# A two-helix minibinder against a DUF222 protein

The target is a DUF222 domain-containing protein from Microbacteriaceae, and the sequence shown may be just one domain of it.

Target sequence: MSDAPRSGPAPVDRIDATADPRTLLDTLATAAGRALPASVVDTVLSVERHRSIADRMAGRPGTVRSVRLTGVEETLTLAEDDGRLTTEAARVSGGVTIARRQPPVGQWLALFAGEVAAVATDAAGDAAEVSASLGRLGVRTADPFRVTDADVPAGLAALTATAQSRLTTEDGATVGRITALLVDALPRVAGSGEPEIVVRRTATSYLPDTLRAFTALPADWAATHRLANGSTPAEALRDQLAALEAAAVRMRDAAVGRDATEVLVNGRFLDDRFRASSLDLGD

The site under the starting design is largely helical and nonpolar. It includes target Leu24, Thr27, Leu28, Ala31 and Ala35, an alanine-rich stretch from Leu109 to Ala120, and a patch around Leu134 and Val139. Target Arg34, Asp126 and Arg140 supply charges. The binder has 67 residues, arranged as two helices joined by a long loop.

Starting design: DEERLRELLEENEKLFEKLLKLAKKYVDDDDFVFYDDDDPTPFSIKDLFQQMYFLIIYFSLRRFRRR

Predicted starting complex, target first:
Amino acid sequence: MSDAPRSGPAPVDRIDATADPRTLLDTLATAAGRALPASVVDTVLSVERHRSIADRMAGRPGTVRSVRLTGVEETLTLAEDDGRLTTEAARVSGGVTIARRQPPVGQWLALFAGEVAAVATDAAGDAAEVSASLGRLGVRTADPFRVTDADVPAGLAALTATAQSRLTTEDGATVGRITALLVDALPRVAGSGEPEIVVRRTATSYLPDTLRAFTALPADWAATHRLANGSTPAEALRDQLAALEAAAVRMRDAAVGRDATEVLVNGRFLDDRFRASSLDLGD
Amino acid sequence: DEERLRELLEENEKLFEKLLKLAKKYVDDDDFVFYDDDDPTPFSIKDLFQQMYFLIIYFSLRRFRRR
Repeated sequence: MSDAPRSGPAPVDRIDATADPRTLLDTLATAAGRALPASVVDTVLSVERHRSIADRMAGRPGTVRSVRLTGVEETLTLAEDDGRLTTEAARVSGGVTIARRQPPVGQWLALFAGEVAAVATDAAGDAAEVSASLGRLGVRTADPFRVTDADVPAGLAALTATAQSRLTTEDGATVGRITALLVDALPRVAGSGEPEIVVRRTATSYLPDTLRAFTALPADWAATHRLANGSTPAEALRDQLAALEAAAVRMRDAAVGRDATEVLVNGRFLDDRFRASSLDLGD
Repeated sequence: DEERLRELLEENEKLFEKLLKLAKKYVDDDDFVFYDDDDPTPFSIKDLFQQMYFLIIYFSLRRFRRR
């Protein structure tokens, strides 16, 4: 018997053209606070509020202006300023920010939900029990492409296996070559400062984000839909993986030759390519 | 005791429904439906929010039982 959630979405009412940004922030803060163990919520979740004079007089807590989650892989910030939502996703490795981006709000929300789950599972110290409970309720685990900074080679091995089960044979093989190159490069840049950060960013951010962006698409649409430039999303994936592989080859070879400058050149190439999006769908 | 649990579950369900409605603005409409055919998407924003929903239930129940 399928045990689908009782709270399947109600019929969607047609509503005003814009959602209230402050109501979204308040709802996210409340939801995250309930989804996190009490032992860590005050440490990892930061909610900024503004109380007007009227709020203070009425005893109201004020309006939420920002929500920040210090997650396992990323620190995620959603803020409202003058009616506009702004996003930030900052990947942290060894206490150092190694990548910063401003994803679209929808992508940010997906990252946030996944990171809440990761923090809750990690901080509870009973990850197996939490995962088993979610499995019994029919909820798939979030983020099969997650590569944590704590064990990059193990994360890349798991990511490769998942990619090979979900992608074409050719694309899966390309992912395998990329991850092998990164695993080989990583010990060679260890302790080298920025070159190490570049290799880690590729392994923990750029490759996973590419795979997340593609696998979030409906499979038939990804194979058949023509973008404005004439290519399909499947072809866009192939091009992005080729760029990642080319950069990974150059970084691994540079790491063997201890050429820190060449590692950094390839890092800047990847940073530029990923600045706007993790997968070029013609946006 | 049983009444308090029911109230907690109803409150959590309303919270999740509200979150989905607000989030819909930033993702495609109807991407939150489950496909019953043999070709579902691997993960969607709905799957991730459902994971949050079940974590809310899980930790709410743990807090409730500590009494």

Every structure and every effect on binding described here is predicted by computer, and none is measured. Swaps always refer to the binder, and each mutant is made from, and compared with, the best design so far, called the working design.

(1) Leu22Arg, Phe49Leu and Arg62Gln together are predicted to impair binding severely. The mutant has no reliable placement, so only the old contacts offer clues. Binder Leu22 lies against target Thr23, Leu24 and Thr27, Phe49 covers target Leu109 and Ala113, and Arg62 pairs with target Asp126. A positive charge near the target's own Arg22 may be unwelcome, and glutamine cannot keep the salt bridge.

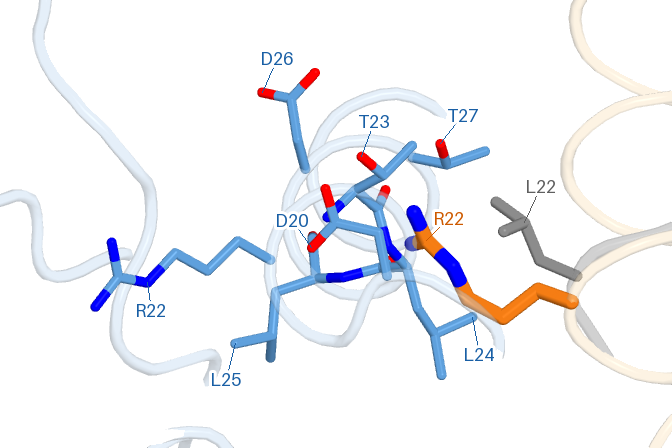
Leu22Arg is overlaid on the earlier pose near target Arg22, Thr23, Leu24 and Thr27, with the old side chain gray, the new one orange and target residues blue. These views use one predicted model apiece and draw its polar contacts as dashes; the text follows the consensus of the predictions, so the two can differ.

(2) With Met52Trp and Leu55Ile, both in the second helix, the mutant underperforms in silico. Tryptophan keeps methionine's contacts with target Ala31, Ala113 and Val116 and adds Leu28, Ala32, Ala35 and Phe112. Isoleucine retains target Ala117 but gives up Ala35 and Ala120, while binder Phe49 leaves target Leu109. The large ring may displace its neighbors, or the branched isoleucine may fit less well than leucine.

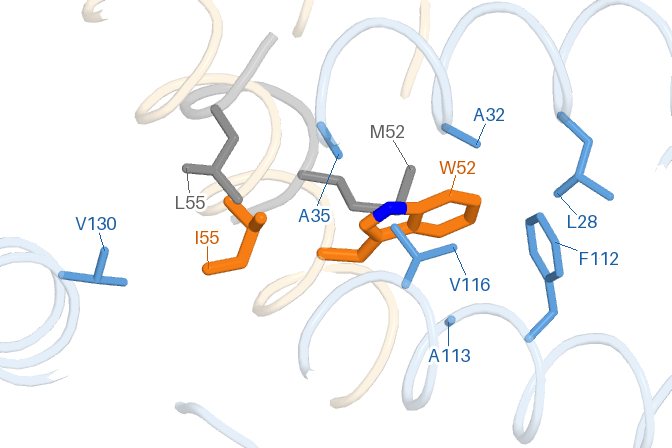
Met52Trp and Leu55Ile are shown with target Leu28, Ala35, Phe112, Ala113 and Val116.

(3) For Lys25Arg with Ile45Met, the predicted effect is negative. In the first helix, arginine trades lysine's contact with target Ala19 for a salt bridge to Asp20. In the second, methionine touches target Gly106 where isoleucine covered Leu109 and Ala110. Binder Met52 also gains target Phe112. An exposed ion pair may be poor compensation for the lost nonpolar packing.

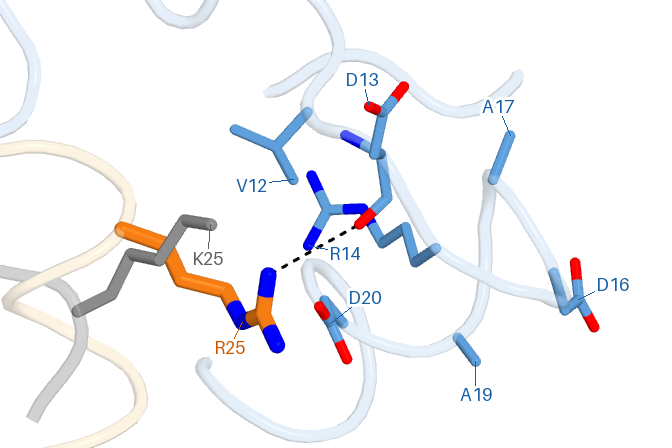
Lys25Arg is shown beside target Asp16, Ala19 and Asp20.

(4) The mutant carrying Glu11Ile and Leu48Pro underperforms badly in silico, and its position on the target is uncertain. Isoleucine cannot reproduce the salt bridge from binder Glu11 to target Arg34. Proline replaces a leucine resting on target Ala110 and, lacking a backbone amide hydrogen, probably distorts the second helix. Either swap could be responsible.

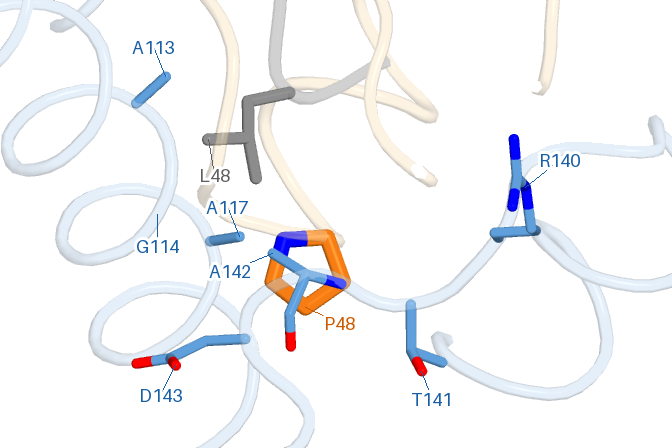
Leu48Pro is overlaid on the earlier pose near target Ala113, Ala117 and Arg140.

(5) Lys24Tyr, Tyr26Gln and Tyr53Thr have a strongly negative predicted effect. No dependable complex emerges. Of the original residues, only binder Tyr26 steadily touches the target, at Leu24, Leu85 and Val105. Polar glutamine seems a weak substitute for a ring on that hydrophobic patch, although the other swaps could disturb the binder's own fold.

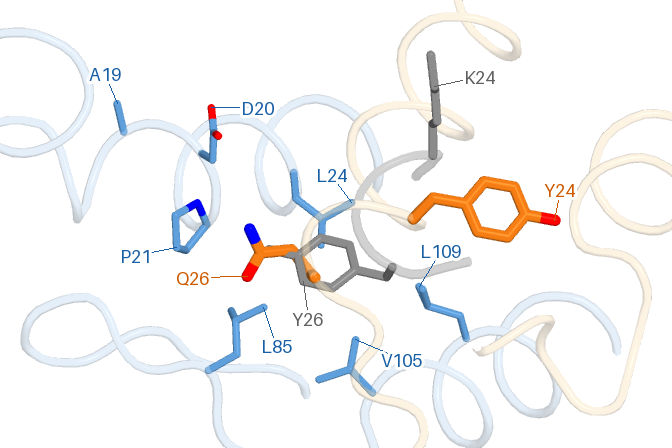
Tyr26Gln and Lys24Tyr are shown with target Leu24, Leu85 and Val105.

(6) Leu15Ile, Lys46Met and Phe59Tyr leave predicted binding essentially unchanged. Isoleucine meets target Thr30, Ala31 and Arg34 just as leucine does, and binder position 46 stays out of contact. Tyrosine keeps target Pro37, adds Leu36 and hydrogen-bonds to the backbone of Ala120. The binder moves, however, and loses contacts with target Leu109, Val116 and Val139, so gains and losses may cancel. The starting design remains the working design.

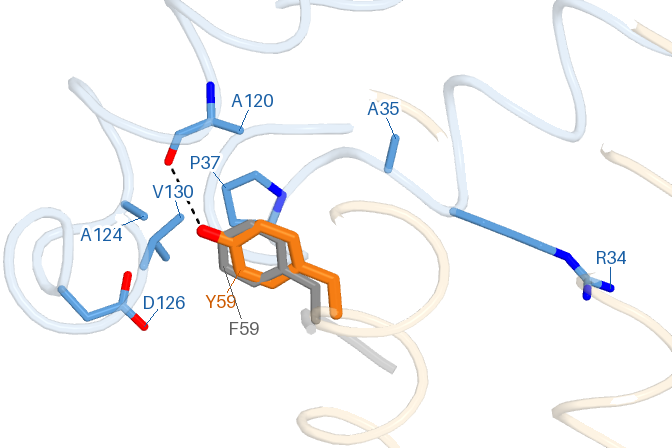
Phe59Tyr is shown near target Ala35, Pro37 and Ala120.

(7) With Tyr35Met and Ile56Met, the mutant outperforms the working design in silico. Binder Tyr35, in the loop, has no lasting partner, whereas methionine reaches target Leu111 and Gly114. Binder Met56 covers target Ala31, Arg34 and Ala35, as isoleucine did. The binder resettles, bringing its Leu15 to target Thr27 and its Phe59 to target Ala35, while its Ile45 leaves target Leu109. Flexible nonpolar side chains may allow a closer fit, though neither swap is tested alone. Both are carried forward.

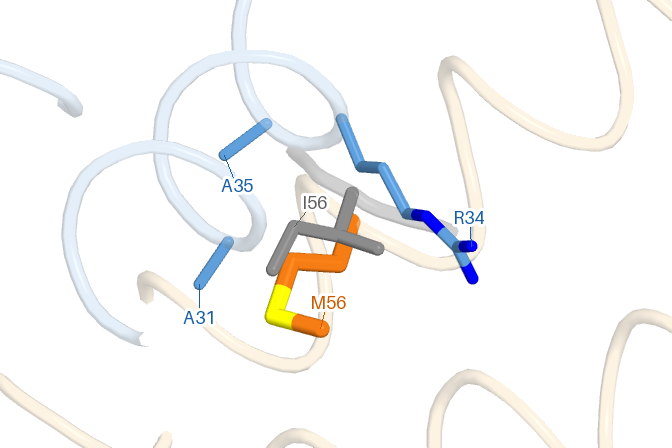
Ile56Met is shown with target Ala31, Arg34 and Ala35, the old binder superimposed on the new pose.

(8) The predicted effect of Leu15Ala, Leu22Glu and Met52Ile is neutral. Alanine only grazes target Thr30 and Arg34, and glutamate keeps target Thr23 and Leu24 but loses Thr27. Isoleucine holds target Ala113 and exchanges Ala31 and Ala32 for Phe112 and Val116. In the altered pose, new hydrogen bonds to target Asp16 and Gln107 may offset the thinner packing. Leucine is evidently not indispensable at binder position 15 or 22 in this combination, but the swaps are not kept.

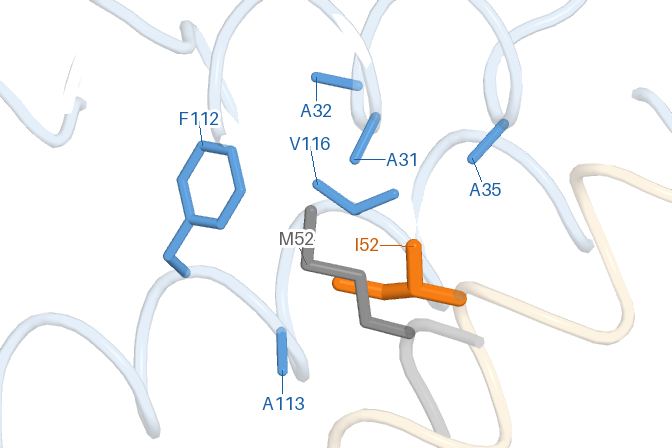
Met52Ile is shown among target Ala31, Ala32, Phe112, Ala113 and Val116.

(9) Leu15Tyr with Met56Lys is predicted to impair binding greatly. The mutant finds no well-defined position. Both original residues lie against target Ala31 and Arg34, so the swaps affect the same surface. Tyrosine may be too bulky there, and lysine would bring a positive charge to a largely nonpolar spot beside an arginine.

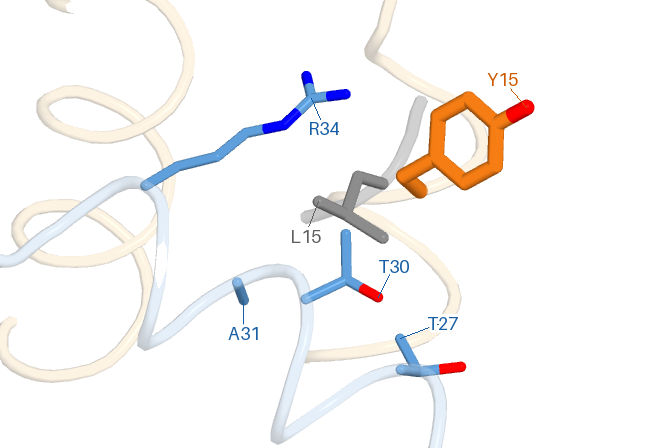
Leu15Tyr is overlaid on the earlier pose beside target Thr27, Thr30, Ala31 and Arg34.

(10) The mutant with Lys18Gly, Asp47Asn and Arg63Ser underperforms by a wide margin in silico. Glycine abandons lysine's contact with target Thr27 and may loosen the first helix. Binder position 47 is marginal both before and after, brushing target Ala216 and then Val139 as the pose changes. Serine loses arginine's hydrogen bonds to the backbone of target Gly33, Arg34 and Leu36, which plausibly anchor the end of the second helix.

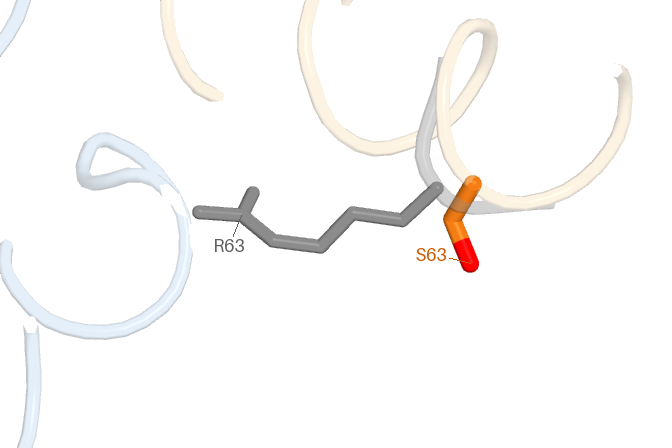
Arg63Ser is shown with the old binder superimposed on the new pose and no target residue near enough to draw.

(11) For Leu15Lys, Lys18Met and Leu55Phe, the predicted effect is sharply negative. The resulting complex is too uncertain to interpret. Lysine would put a like charge near target Arg34, while methionine replaces a side chain lying on target Thr27. Binder Leu55 fits against target Ala35, Ala117 and Ala120, where a rigid phenyl ring may lack room.

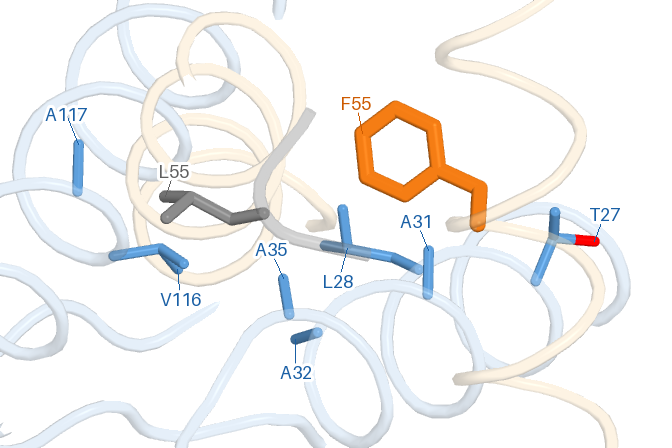
Leu55Phe is overlaid on the earlier pose near target Ala35, Val116 and Ala117.

(12) Tyr26His and Leu55Ala are predicted to weaken binding markedly. Histidine keeps target Val105 but loses Leu24 and Leu85. Alanine keeps target Ala35 but no longer reaches Ala117 or Ala120, and the binder slips out of its former position. Every replacement of binder Tyr26 or Leu55 so far belongs to a mutant that underperforms, which suggests, without isolating either, that their size and shape matter.

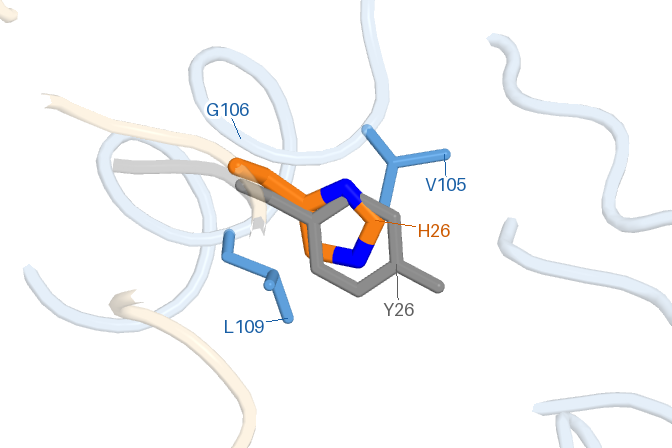
Tyr26His is shown near target Val105, Gly106 and Leu109, the old binder superimposed on the new pose.

(13) Leu9Gln, Asp47Ala and Leu61Val give a mutant that underperforms in silico. Binder positions 9 and 61 make no consistent contact before or after, and alanine loses only aspartate's faint touch on target Ala216. The contacts do not explain this result.

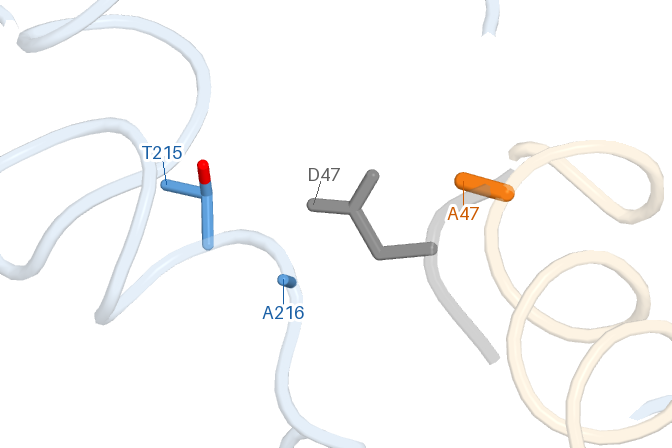
Asp47Ala is shown near target Thr215 and Ala216.

(14) Leu19Glu, Asp37Gln and Leu48Ala are predicted to impair binding heavily. No trustworthy arrangement is found. Binder Leu19 rests on target Thr27 and Leu28, where burying a carboxylate would probably be costly. Alanine shortens the side chain that covers target Ala110, and glutamine removes a loop charge that only skims target Arg91 and Arg101.

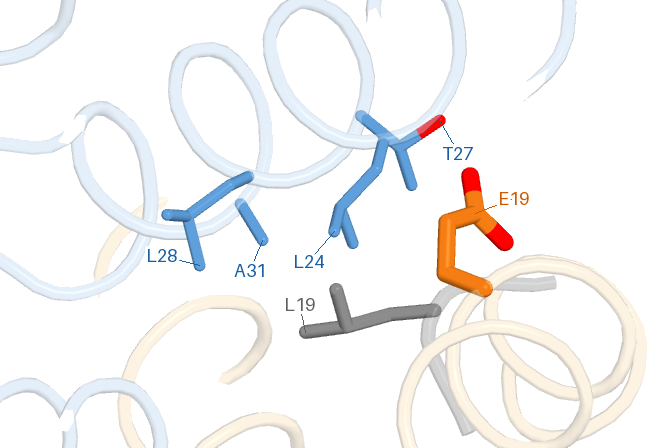
Leu19Glu is overlaid on the earlier pose among target Leu24, Thr27, Leu28 and Ala31.

(15) For Thr41Gly, Phe49Leu and Phe59Glu, the predicted effect is strongly positive. Binder position 41, in the loop, stays out of contact. Leucine keeps target Leu109 but releases Ala113, and glutamate keeps target Ala35, Leu36 and Pro37 but releases Ala120. The larger change is in the pose: binder Tyr58 leaves target Val130 and Ser133, while binder Leu5 gains target Pro218 and binder Leu9 gains target Leu217 and Trp221. A more flexible loop and the removal of two rings may permit this new fit. Phe49Leu also appears in mutant 1, so its value may depend on its companions. All three swaps enter the working design.

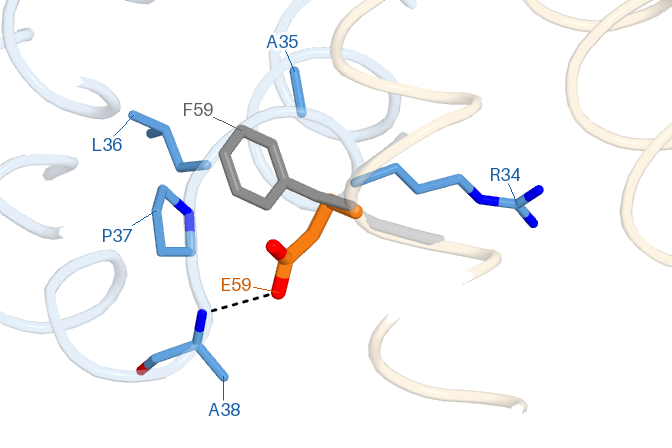
Phe59Glu is shown with target Ala35, Leu36 and Pro37, the old binder superimposed on the new pose.

(16) Leu15Phe with Gln51Pro is predicted to impair binding substantially. Phenylalanine meets the same target residues as leucine: Thr27, Thr30, Ala31 and Arg34. Binder Gln51 hydrogen-bonds to target Thr210, Gln240 and the backbone of Tyr206, whereas proline lies against target Val139 and Thr141. The pose changes, and binder Leu5 and Leu9 lose their new partners. Proline probably both removes a polar anchor and strains the helix, although the ring may contribute.

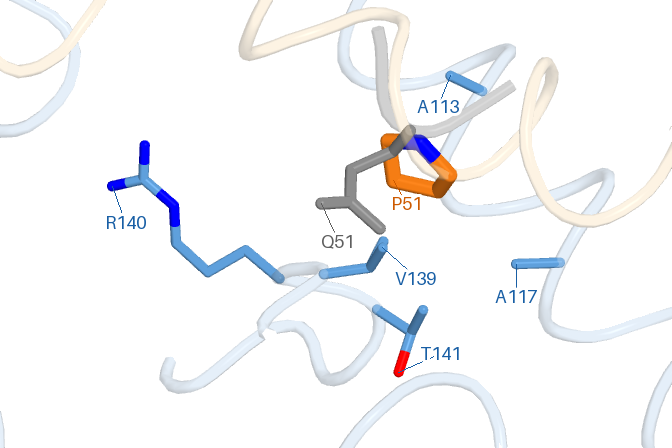
Gln51Pro is shown near target Ala117, Val139 and Thr141, the old binder superimposed on the new pose.

The best design overall is mutant 15, which carries Tyr35Met, Thr41Gly, Phe49Leu, Ile56Met and Phe59Glu. It far outperforms the starting design in silico, and its interface is predicted with confidence.

Final design: DEERLRELLEENEKLFEKLLKLAKKYVDDDDFVFMDDDDPGPFSIKDLLQQMYFLMIYESLRRFRRR

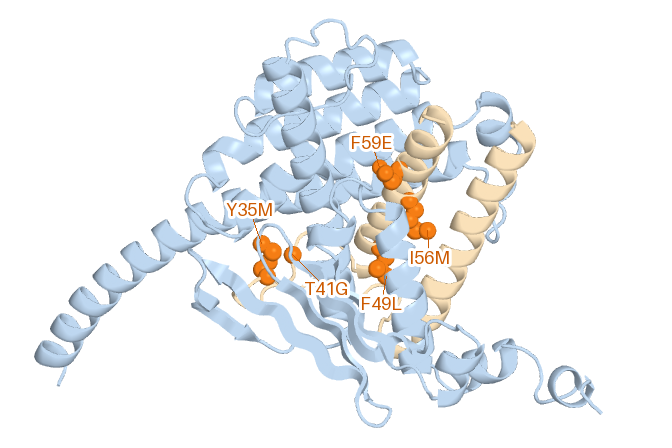
The whole final complex is shown with the target pale blue, the binder pale orange and the side chains that differ from the start as orange spheres.

Against this target, the predictions favor a nonpolar core of moderately sized side chains. On the binder's first helix, that means Leu19 against target Thr27 and Leu28, Tyr26 against target Leu24, Leu85 and Val105, and a small or medium aliphatic residue at position 15. On the second, it means Ile45, Leu48, Leu55 and Met56, with methionine or isoleucine at position 52, against the target's alanine-rich helices. The favored pose also engages the later part of the target chain, through binder Leu5 and Leu9 around target Leu217 to Trp221, and binder Met35 and Phe43 around target Val198.

The modelled polar anchors are binder Glu11 to target Arg34, binder Gln51 to target Tyr206, Thr210 and Gln240, and binder Arg63 to the target backbone at Gly33 and Leu36. Binder position 59 accepts glutamate in the company of Gly41 and Leu49.

The predictions disfavor proline in the second helix, charge at binder positions 19 and 56, rings or lysine at 15, tryptophan at 52, and replacement of Tyr26, Leu55 or Arg63. Because every mutant combines swaps, these preferences are inferences from groups of changes.